How can a small helical protein satisfy a surface that is greasy in one place and polar in the next? The target, a DinB family protein from Planctomycetota, presents strands bearing leucine, valine and phenylalanine beside helices rich in histidine. A binder must cover the nonpolar groups while finding partners for any polar ones it hides from water.

The target sequence is: MDPYQALVQEFDQEMANTRTVLARIPEDKLDWKVHPKSNTLRWVGSHLASIPQWVDLAFRTDSLDVAPVGGEPYKNPEAESVAAMLRIFDQNVETARGILSSVKADEFWKPWSLLRGGTVLFTMPRWQVVRTFVINHTIHHRGHLCVYLRLLDVPVPGMYGPSADDPG

We start from this 75-residue minibinder: SSSFFDADNDEDFMEDFIEMMFDMQEEYNAANGVSSSDADRRREALIAFLRDMAQDYGIDEEEFEELLEEVLRRR

This is the structural model for those sequences.
């Protein structure tokens, strides 16, 4: 299997896992925080729902300026409900998967740039945007969400499982 | 027992992310012949981006500055 097919299969697996956890978020706890300085459950869920959008950004643009001169800084959306989170997530994943299934292998090597206020911060190949900003970020924030759900006594799928946490 | 991510796990993730971002910027600067003064300006912009991101993730300014100091000390 070529490395890009493996990356896309990993994307599919991780998005399916993420959807399962998002669906477990209790609607009445959206404003809950594990600590007063932490983000809300709403923020974590909304952030997870937005992350797959970076696939679209990576393959349909050459760059993103997160704080353009004279424009609004990039802001993650905050969903009003769990149903809204799932709709946002599903639409972003559908769009991302359509792109990933249609692009040729050489598109994964093409450069993509992140800017702030007109200054290029770095450039990386598009496959690295998918690896770093989509897959790795999803796994990280999903881990937090799973911890939060367990603190709220909400059942969590075993994908992170007691086996990773088993005190043995 | 369940998987619990504590503050140390968040700091490890963010520290690794910051280090990777500086590595990528240094690669960009080298590949494009960026002057020393332009490199400083780009570093400042990257730090501003990372600070905004850390704030969004609930990492307070003191925690961020400690992580940043640790990464820069190794470089």
């Amino acid at each position: 299997m070529d490395p890009y097919q493996a990356l896309v299969q990993e994307f599919d697996q991780e998005m399916a896992n993420t959807r399962t956890v998002l669906a477990r978020i209790p609607e009445d706890k959206l404003d809950w925080k594990v600590h007063p300085k932490s983000n809300t459950l709403r923020w974590v869920g909304s952030h997870l729902a937005s992350i797959p959008q970076w696939v679209d950004l990576a393959f349909r643009t050459d760059s993103l300026d997160v704080a353009p001169v004279g424009g609004e800084p990039y802001k993650n959306p905050e969903a009003e409900s769990v149903a809204a989170m799932l709709r946002i997530f599903d639409q972003n994943v559908e769009t991302a998967r359509g792109i990933l299934s249609s692009v040729k292998a050489d598109e994964f090597w093409k450069p993509w740039s992140l800017l702030r206020g007109g200054t290029v911060l770095f450039t990386m190949p598009r496959w690295q945007v998918v690896r770093t900003f989509v897959i790795n970020h999803t796994i990280h924030h999903r881990g937090h969400l799973c911890v939060y759900l367990r603190l709220l006594d909400v059942p969590v799928p075993g994908m992170y499982g007691p086996s990773a946490d088993d005190p043995g | 027992s369940s998987s619990f991510f504590d503050a140390d796990n968040d700091e490890d993730f963010m520290e690794d992310f910051i280090e990777m971002m500086f590595d990528m910027q240094e690669e960009y600067n080298a590949a494009n012949g960026v002057s020393s003064s332009d490199a400083d300006r780009r570093r400042e912009a990257l730090i501003a981006f990372l600070r905004d991101m850390a704030q969004d993730y609930g990492i307070d300014e003191e925690e961020f500055e400690e992580l940043l100091e640790e990464v820069l000390r190794r470089r």

All structures and outcomes here are computational predictions, and none is an experimental measurement. Mutations are always in the binder, and each design is built from and compared with the best design so far.

The first design combines p.Arg42Ala and p.Phe49Trp in helix 2. Arg42 rests on target Thr119 and hydrogen-bonds to the Val120 backbone, while Phe49 lies against target Val66, Leu114 and Leu121. The predicted effect is negative. Ala42 hardly reaches the strand, Trp49 trades Val66 for target Phe122 and Phe133, and the binder shifts. Either the lost hydrogen bond or the bulkier ring could be responsible.

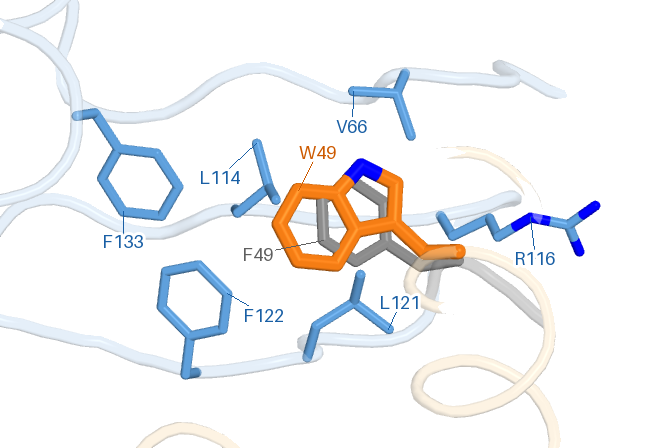
Binder mutation p.Phe49Trp, with the old side chain gray, the new one orange, and target residues including Leu114, Leu121 and Phe133 blue. Dashes in these pictures mark polar contacts in a single prediction; the description keeps to bonds found in a majority of the models.

Next, p.Phe49Tyr alters the same ring, alongside p.Asp56Asn at a residue whose backbone hydrogen-bonds to target Asn39. This too has a negative predicted effect. Both residues keep their partners and Asn56 adds target Trp43, but binder Arg42 loses its hydrogen bond, and binder Met24 and Tyr28 leave target Phe122. A hydroxyl may sit poorly in this nonpolar patch, though the missing charge could also matter.

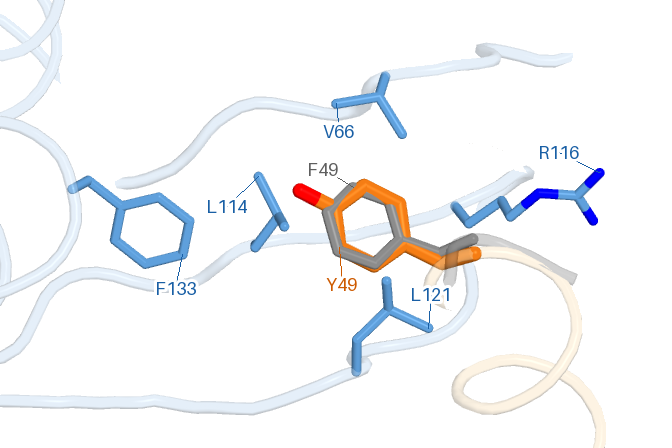
Mutation p.Phe49Tyr beside target Val66, Leu114 and Leu121.

Early in helix 1, p.Phe5Asp and p.Asp10Leu replace a ring lying on target Val147 and a carboxylate hydrogen-bonded to target His144. The pair is negative in the prediction. Asp5 finds no stable partner, and Leu10 touches His144 without a hydrogen bond. Uncovering the valine is a plausible cost.

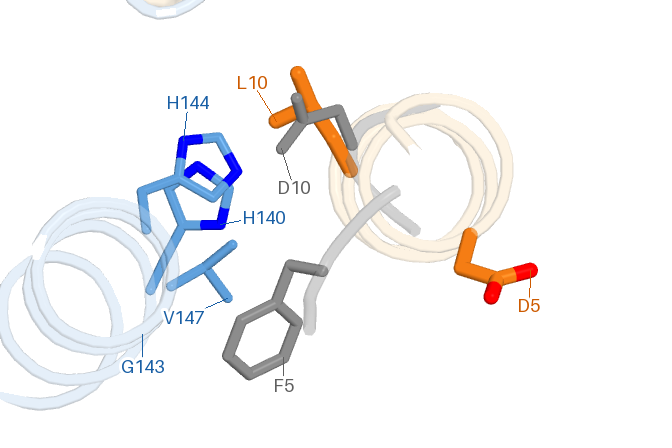
Mutations p.Asp10Leu and p.Phe5Asp near target His144 and Val147.

Now consider p.Phe13Leu with p.Tyr57Asn. Phe13 contacts target His137 and His140. Tyr57 nestles against target Trp43, His47 and His141, and hydrogen-bonds to His137 and, through its backbone, Asn39. Their predicted effect is negative. Leu13 only grazes His140, and Asn57 exchanges the tyrosine's contacts for a hydrogen bond to that histidine. Shrinking both residues probably leaves the histidines poorly covered.

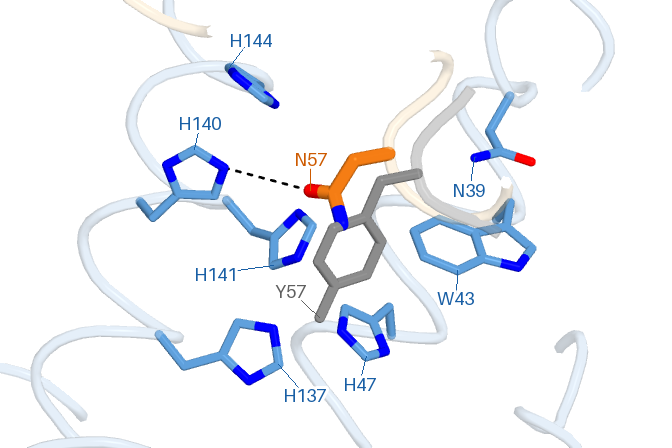
Mutation p.Tyr57Asn among target Trp43, His137, His140 and His141.

Another design changes that tyrosine by p.Tyr57His and adds p.Gly58Glu in the adjoining loop, where glycine only brushes target Lys37 and Asn39. The predicted effect is neutral. His57 keeps target Trp43 and hydrogen-bonds to His141, while Glu58 reaches target Ser38 and bonds to the Asn39 backbone. Gains in the loop may offset what the smaller ring gives up.

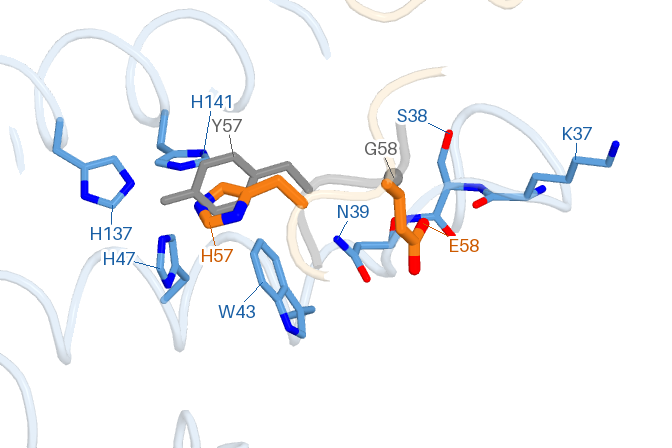
Mutations p.Tyr57His and p.Gly58Glu with target Ser38, Asn39, Trp43 and His141.

The pair p.Phe13Ala and p.Arg42Asn revisits the ring on target His137 and His140 and the arginine on target Thr119 and Val120. Here the predicted effect is strongly negative. Both new side chains scarcely meet the target, and binder Phe17, Met24 and Tyr28 also lose contacts. Trimming a residue on each helix probably loosens two parts of the interface at once.

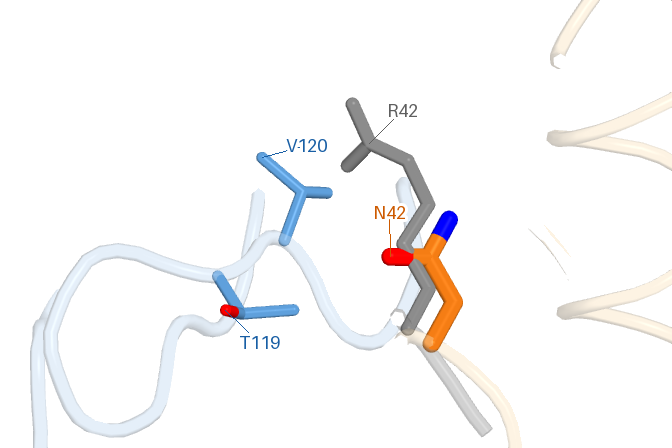
Mutation p.Arg42Asn beside target Thr119 and Val120.

With p.Phe4Leu and p.Asp10Glu, we change a helix 1 residue with no lasting contact and the acid bonded to target His144. The prediction is essentially unchanged, so the starting sequence remains the best design so far. Leu4 stays unengaged, Glu10 bonds to target His140 as well as His144, and binder Tyr57 loses its backbone bond to target Asn39. A new hydrogen bond need not pay, perhaps because it displaces one to water.

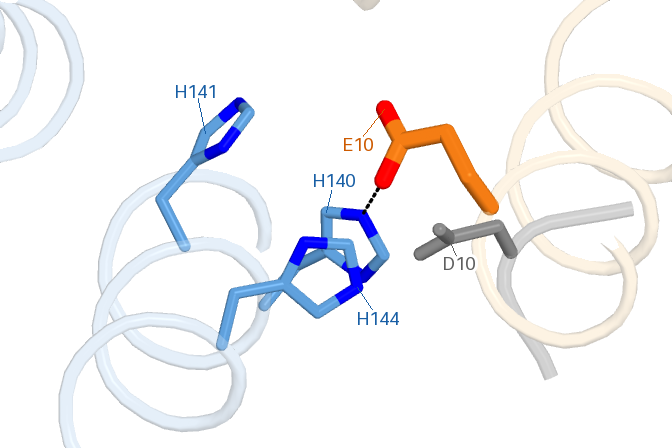
Mutation p.Asp10Glu near target His140, His141 and His144.

Take p.Met24Leu together with p.Gly58Asp. Met24, in helix 1, lies on target Phe122 and Met124, while Gly58 skims target Lys37 and Asn39. The predicted effect is positive, and both mutations are carried forward. Leu24 keeps the methionine's partners. Asp58 rests on target Ser38 and hydrogen-bonds to Tyr148 and to both the backbone and side chain of Asn39. This polar network is an attractive explanation, but the leucine may contribute too.

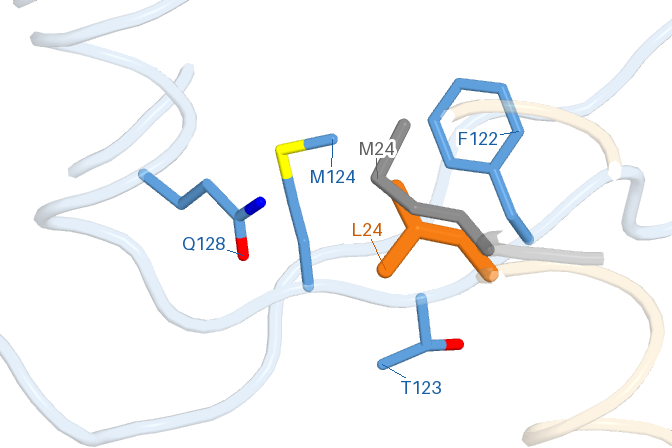
Mutation p.Met24Leu against target Phe122 and Met124.

On this new background come p.Asn9Gln and p.Gln25Met, both in helix 1. Asn9 just grazes target His140, whereas Gln25 leans on target Leu121 and hydrogen-bonds to its backbone. A large negative effect is predicted. Gln9 remains peripheral, and Met25 makes only glancing contact with Leu121 and Phe122. Methionine cannot replace the amide's hydrogen bond to the strand, which seems the likelier cause.

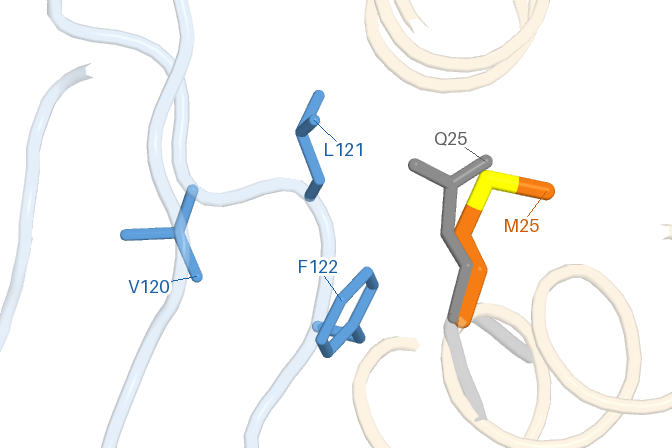
Mutation p.Gln25Met along target Val120, Leu121 and Phe122.

The next design pairs p.Asp10Ala with p.Phe13Tyr. At this stage Asp10 hydrogen-bonds to target His140 and His144, and Phe13 sits against His140. The prediction comes out positive, so both mutations join the best design so far. Ala10 touches His144 with no hydrogen bond, and Tyr13 stays on His140. Nearby, binder Tyr57 gains target His144, and the backbone of binder Asp56 bonds to target Asn39. The mutated residues' own contacts do not explain the gain, although a smaller residue 10 might let Tyr57 settle among the histidines.

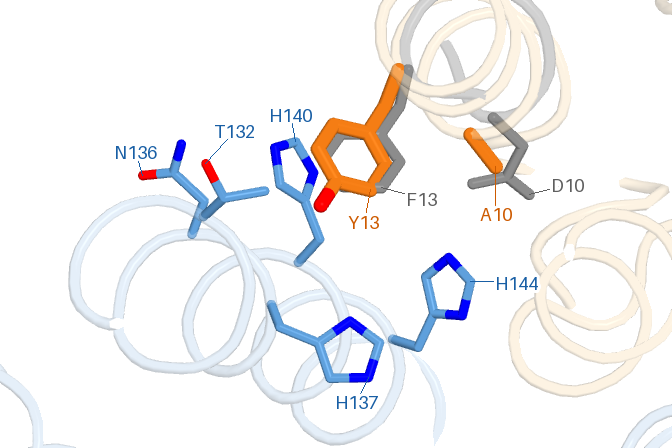
Mutations p.Phe13Tyr and p.Asp10Ala with target His137, His140 and His144.

What happens with p.Asp6Leu and p.Tyr57Asp? Asp6, in helix 1, has no stable partner, while Tyr57 now covers target His137, His140, His141 and His144 and hydrogen-bonds to His137. The net predicted effect is neutral, and neither mutation is kept. Leu6 reaches target Val34, His144, Val147 and Tyr148, whereas Asp57 holds only His140, with a hydrogen bond. New nonpolar packing may be compensating for the missing ring.

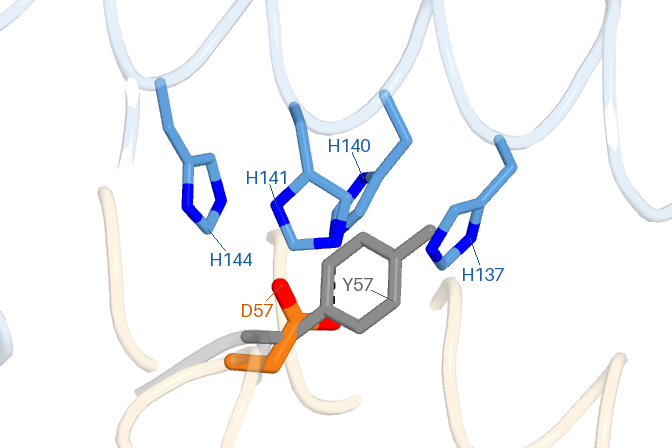
Mutation p.Tyr57Asp among target His137, His140, His141 and His144.

In helix 2, p.Ala48Ser and p.Phe49Lys replace a methyl group touching target Arg116 and a ring now set against target Leu114, Leu121 and Phe133. The predicted effect is strongly negative. The binder can no longer be placed reliably, so there are no new contacts to interpret. Burying a charge among nonpolar groups is expensive, which makes the lysine the main suspect, though the serine is not tested alone.

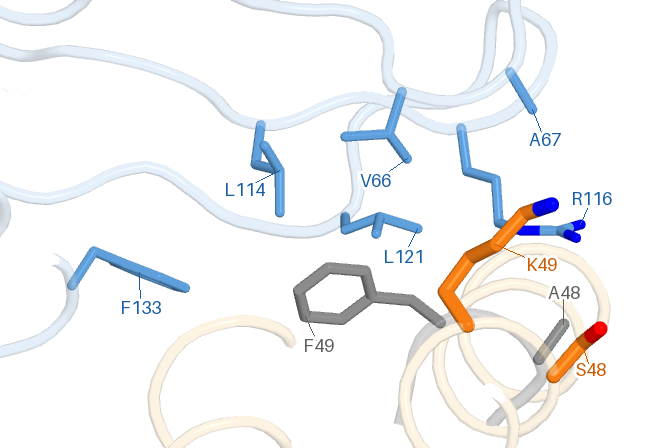
Mutations p.Phe49Lys and p.Ala48Ser, laid onto the earlier design's pose, near target Leu114, Arg116, Leu121 and Phe133.

Two acids enter helix 1 through p.Ser3Glu and p.Tyr28Glu. Ser3 makes no persistent contact, and Tyr28 rests on target Val120. Together they are markedly negative in the prediction. Glu3 only brushes target Pro162, and Glu28 touches target Phe122 and hydrogen-bonds to Thr123. Meanwhile binder Leu24 leaves Phe122, and binder Arg42 loses its bond to Val120. The new polar contacts apparently cannot repay the disturbance along the strand.

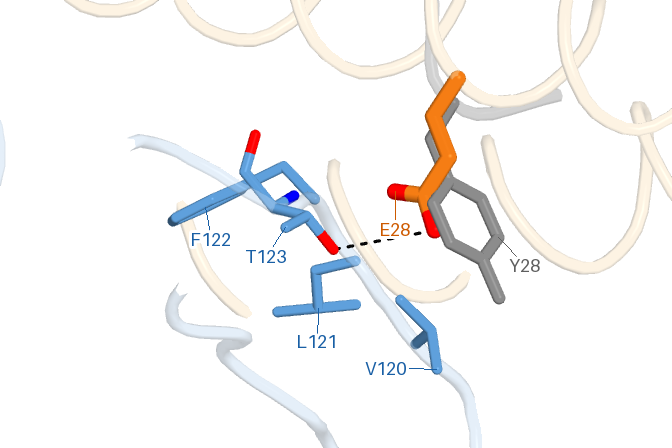
Mutation p.Tyr28Glu beside target Val120, Phe122 and Thr123.

We then meet p.Phe49Trp again, this time with p.Met20Glu in helix 1. Phe49 contacts target Leu114, Leu121 and Phe133, and Met20 hardly reaches target Gln128 and Thr132. The predicted effect is negative. Trp49 adds target Val66 and Phe122, and Glu20 hydrogen-bonds to Thr132, though binder Gln55 loses its backbone bond to target Asn39. The contacts offer no clear explanation. Both designs with Trp49 fall behind, hinting that the ring is too large, but each carries a second mutation.

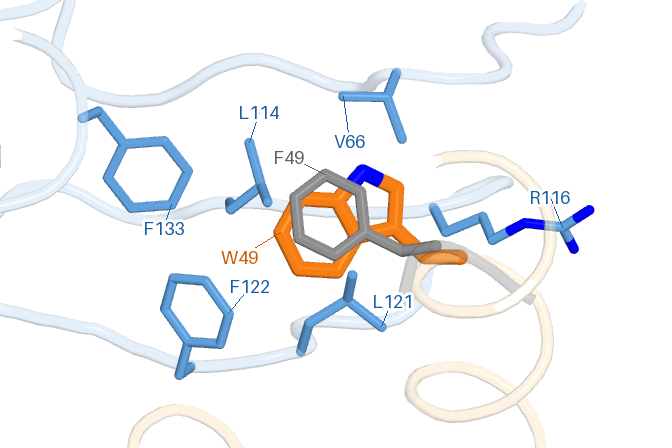
Mutation p.Phe49Trp among target Val66, Leu114, Leu121, Phe122 and Phe133.

At the end of helix 2 we have p.Asp56Ser and p.Tyr57Arg. Asp56 touches target Trp43 and bonds through its backbone to Asn39, while Tyr57 spans the histidine cluster. The prediction shows a large negative effect. Ser56 preserves the aspartate's contacts, and Arg57 hydrogen-bonds to target His137 and His141 but no longer covers His140 or His144. Binder Met53 and Gln55 lose contacts too. The loss of the ring, the shift toward positive charge, or both may be to blame.

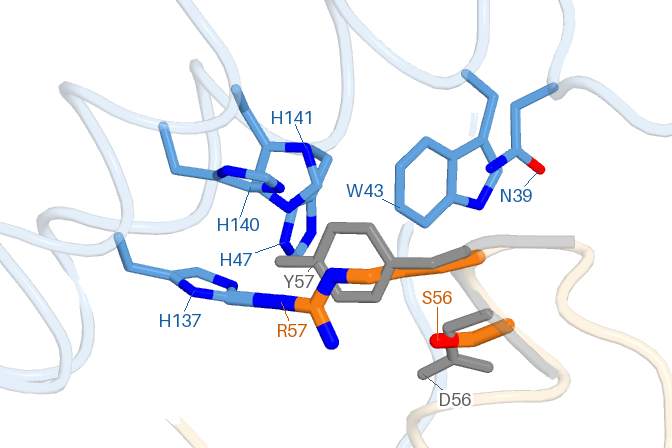
Mutations p.Tyr57Arg and p.Asp56Ser, with the old binder laid onto the new pose, near target Asn39, Trp43, His137 and His141.

Another pairing, p.Met21Ile and p.Asp56Arg, changes a helix 1 residue on target Phe122 and the same aspartate beside target Asn39 and Trp43. Its predicted effect is strongly negative. Ile21 stays on Phe122, and Arg56 keeps the backbone bond but leaves Trp43. Binder Ala45, Met53 and Gln55 also lose contacts. Every design that removes the acid at position 56 fares worse, suggesting that its charge matters, although the branched isoleucine could also strain the helix.

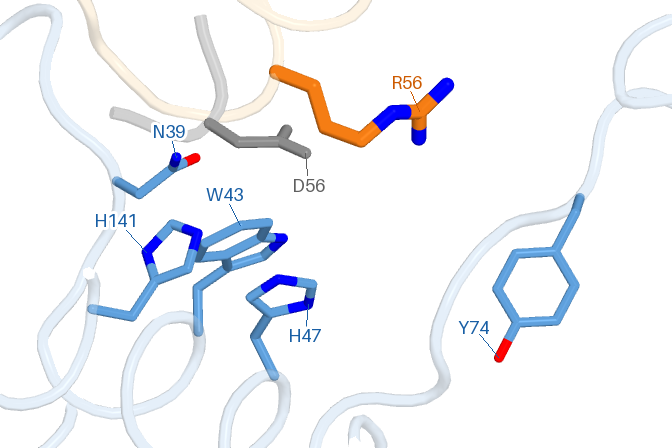
Mutation p.Asp56Arg near target Asn39, Trp43 and His47.

The best design overall carries p.Asp10Ala, p.Phe13Tyr, p.Met24Leu and p.Gly58Asp. Relative to the start, their combined predicted effect is strongly positive, and the interface is modelled with confidence.

Its sequence is: SSSFFDADNAEDYMEDFIEMMFDLQEEYNAANGVSSSDADRRREALIAFLRDMAQDYDIDEEEFEELLEEVLRRR

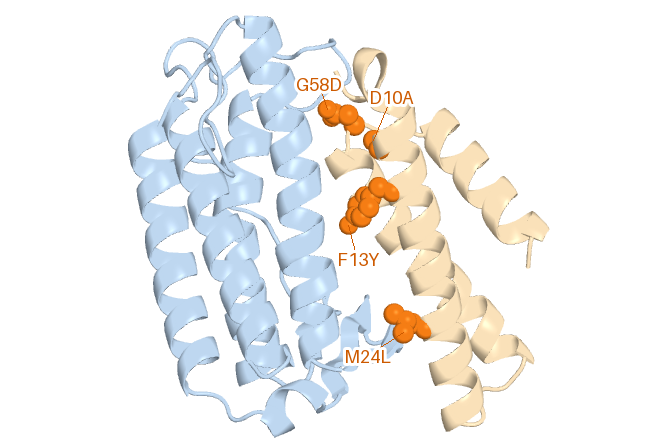
The whole final complex, with the target pale blue, the binder pale orange, and side chains that differ from the start as orange spheres.

What, then, does this target want? Since mutations always come in pairs here, each preference is an inference. Along the strands, the predictions favor nonpolar cover: binder Phe49 on target Leu114, Leu121 and Phe133, binder Met21, Leu24 and Leu46 around target Phe122, and binder Tyr28 on target Val120. They also favor keeping binder Gln25 and Arg42, which hydrogen-bond to the strand's backbone.

On the helical side, the predictions favor aromatic rings at binder positions 13 and 57 against the histidines, and a nonpolar residue at position 5 over target Val147. Alanine suffices at position 10. Aspartate is favored at position 56, beside target Trp43, and at position 58, where it can bond to target Asn39 and Tyr148.

The predictions argue against a charged or larger side chain at binder position 49, short ones at 13 and 42, an acid at 28, and arginine at 56 or 57. Extra hydrogen bonds alone do not reliably help, so weigh each one against the packing it displaces.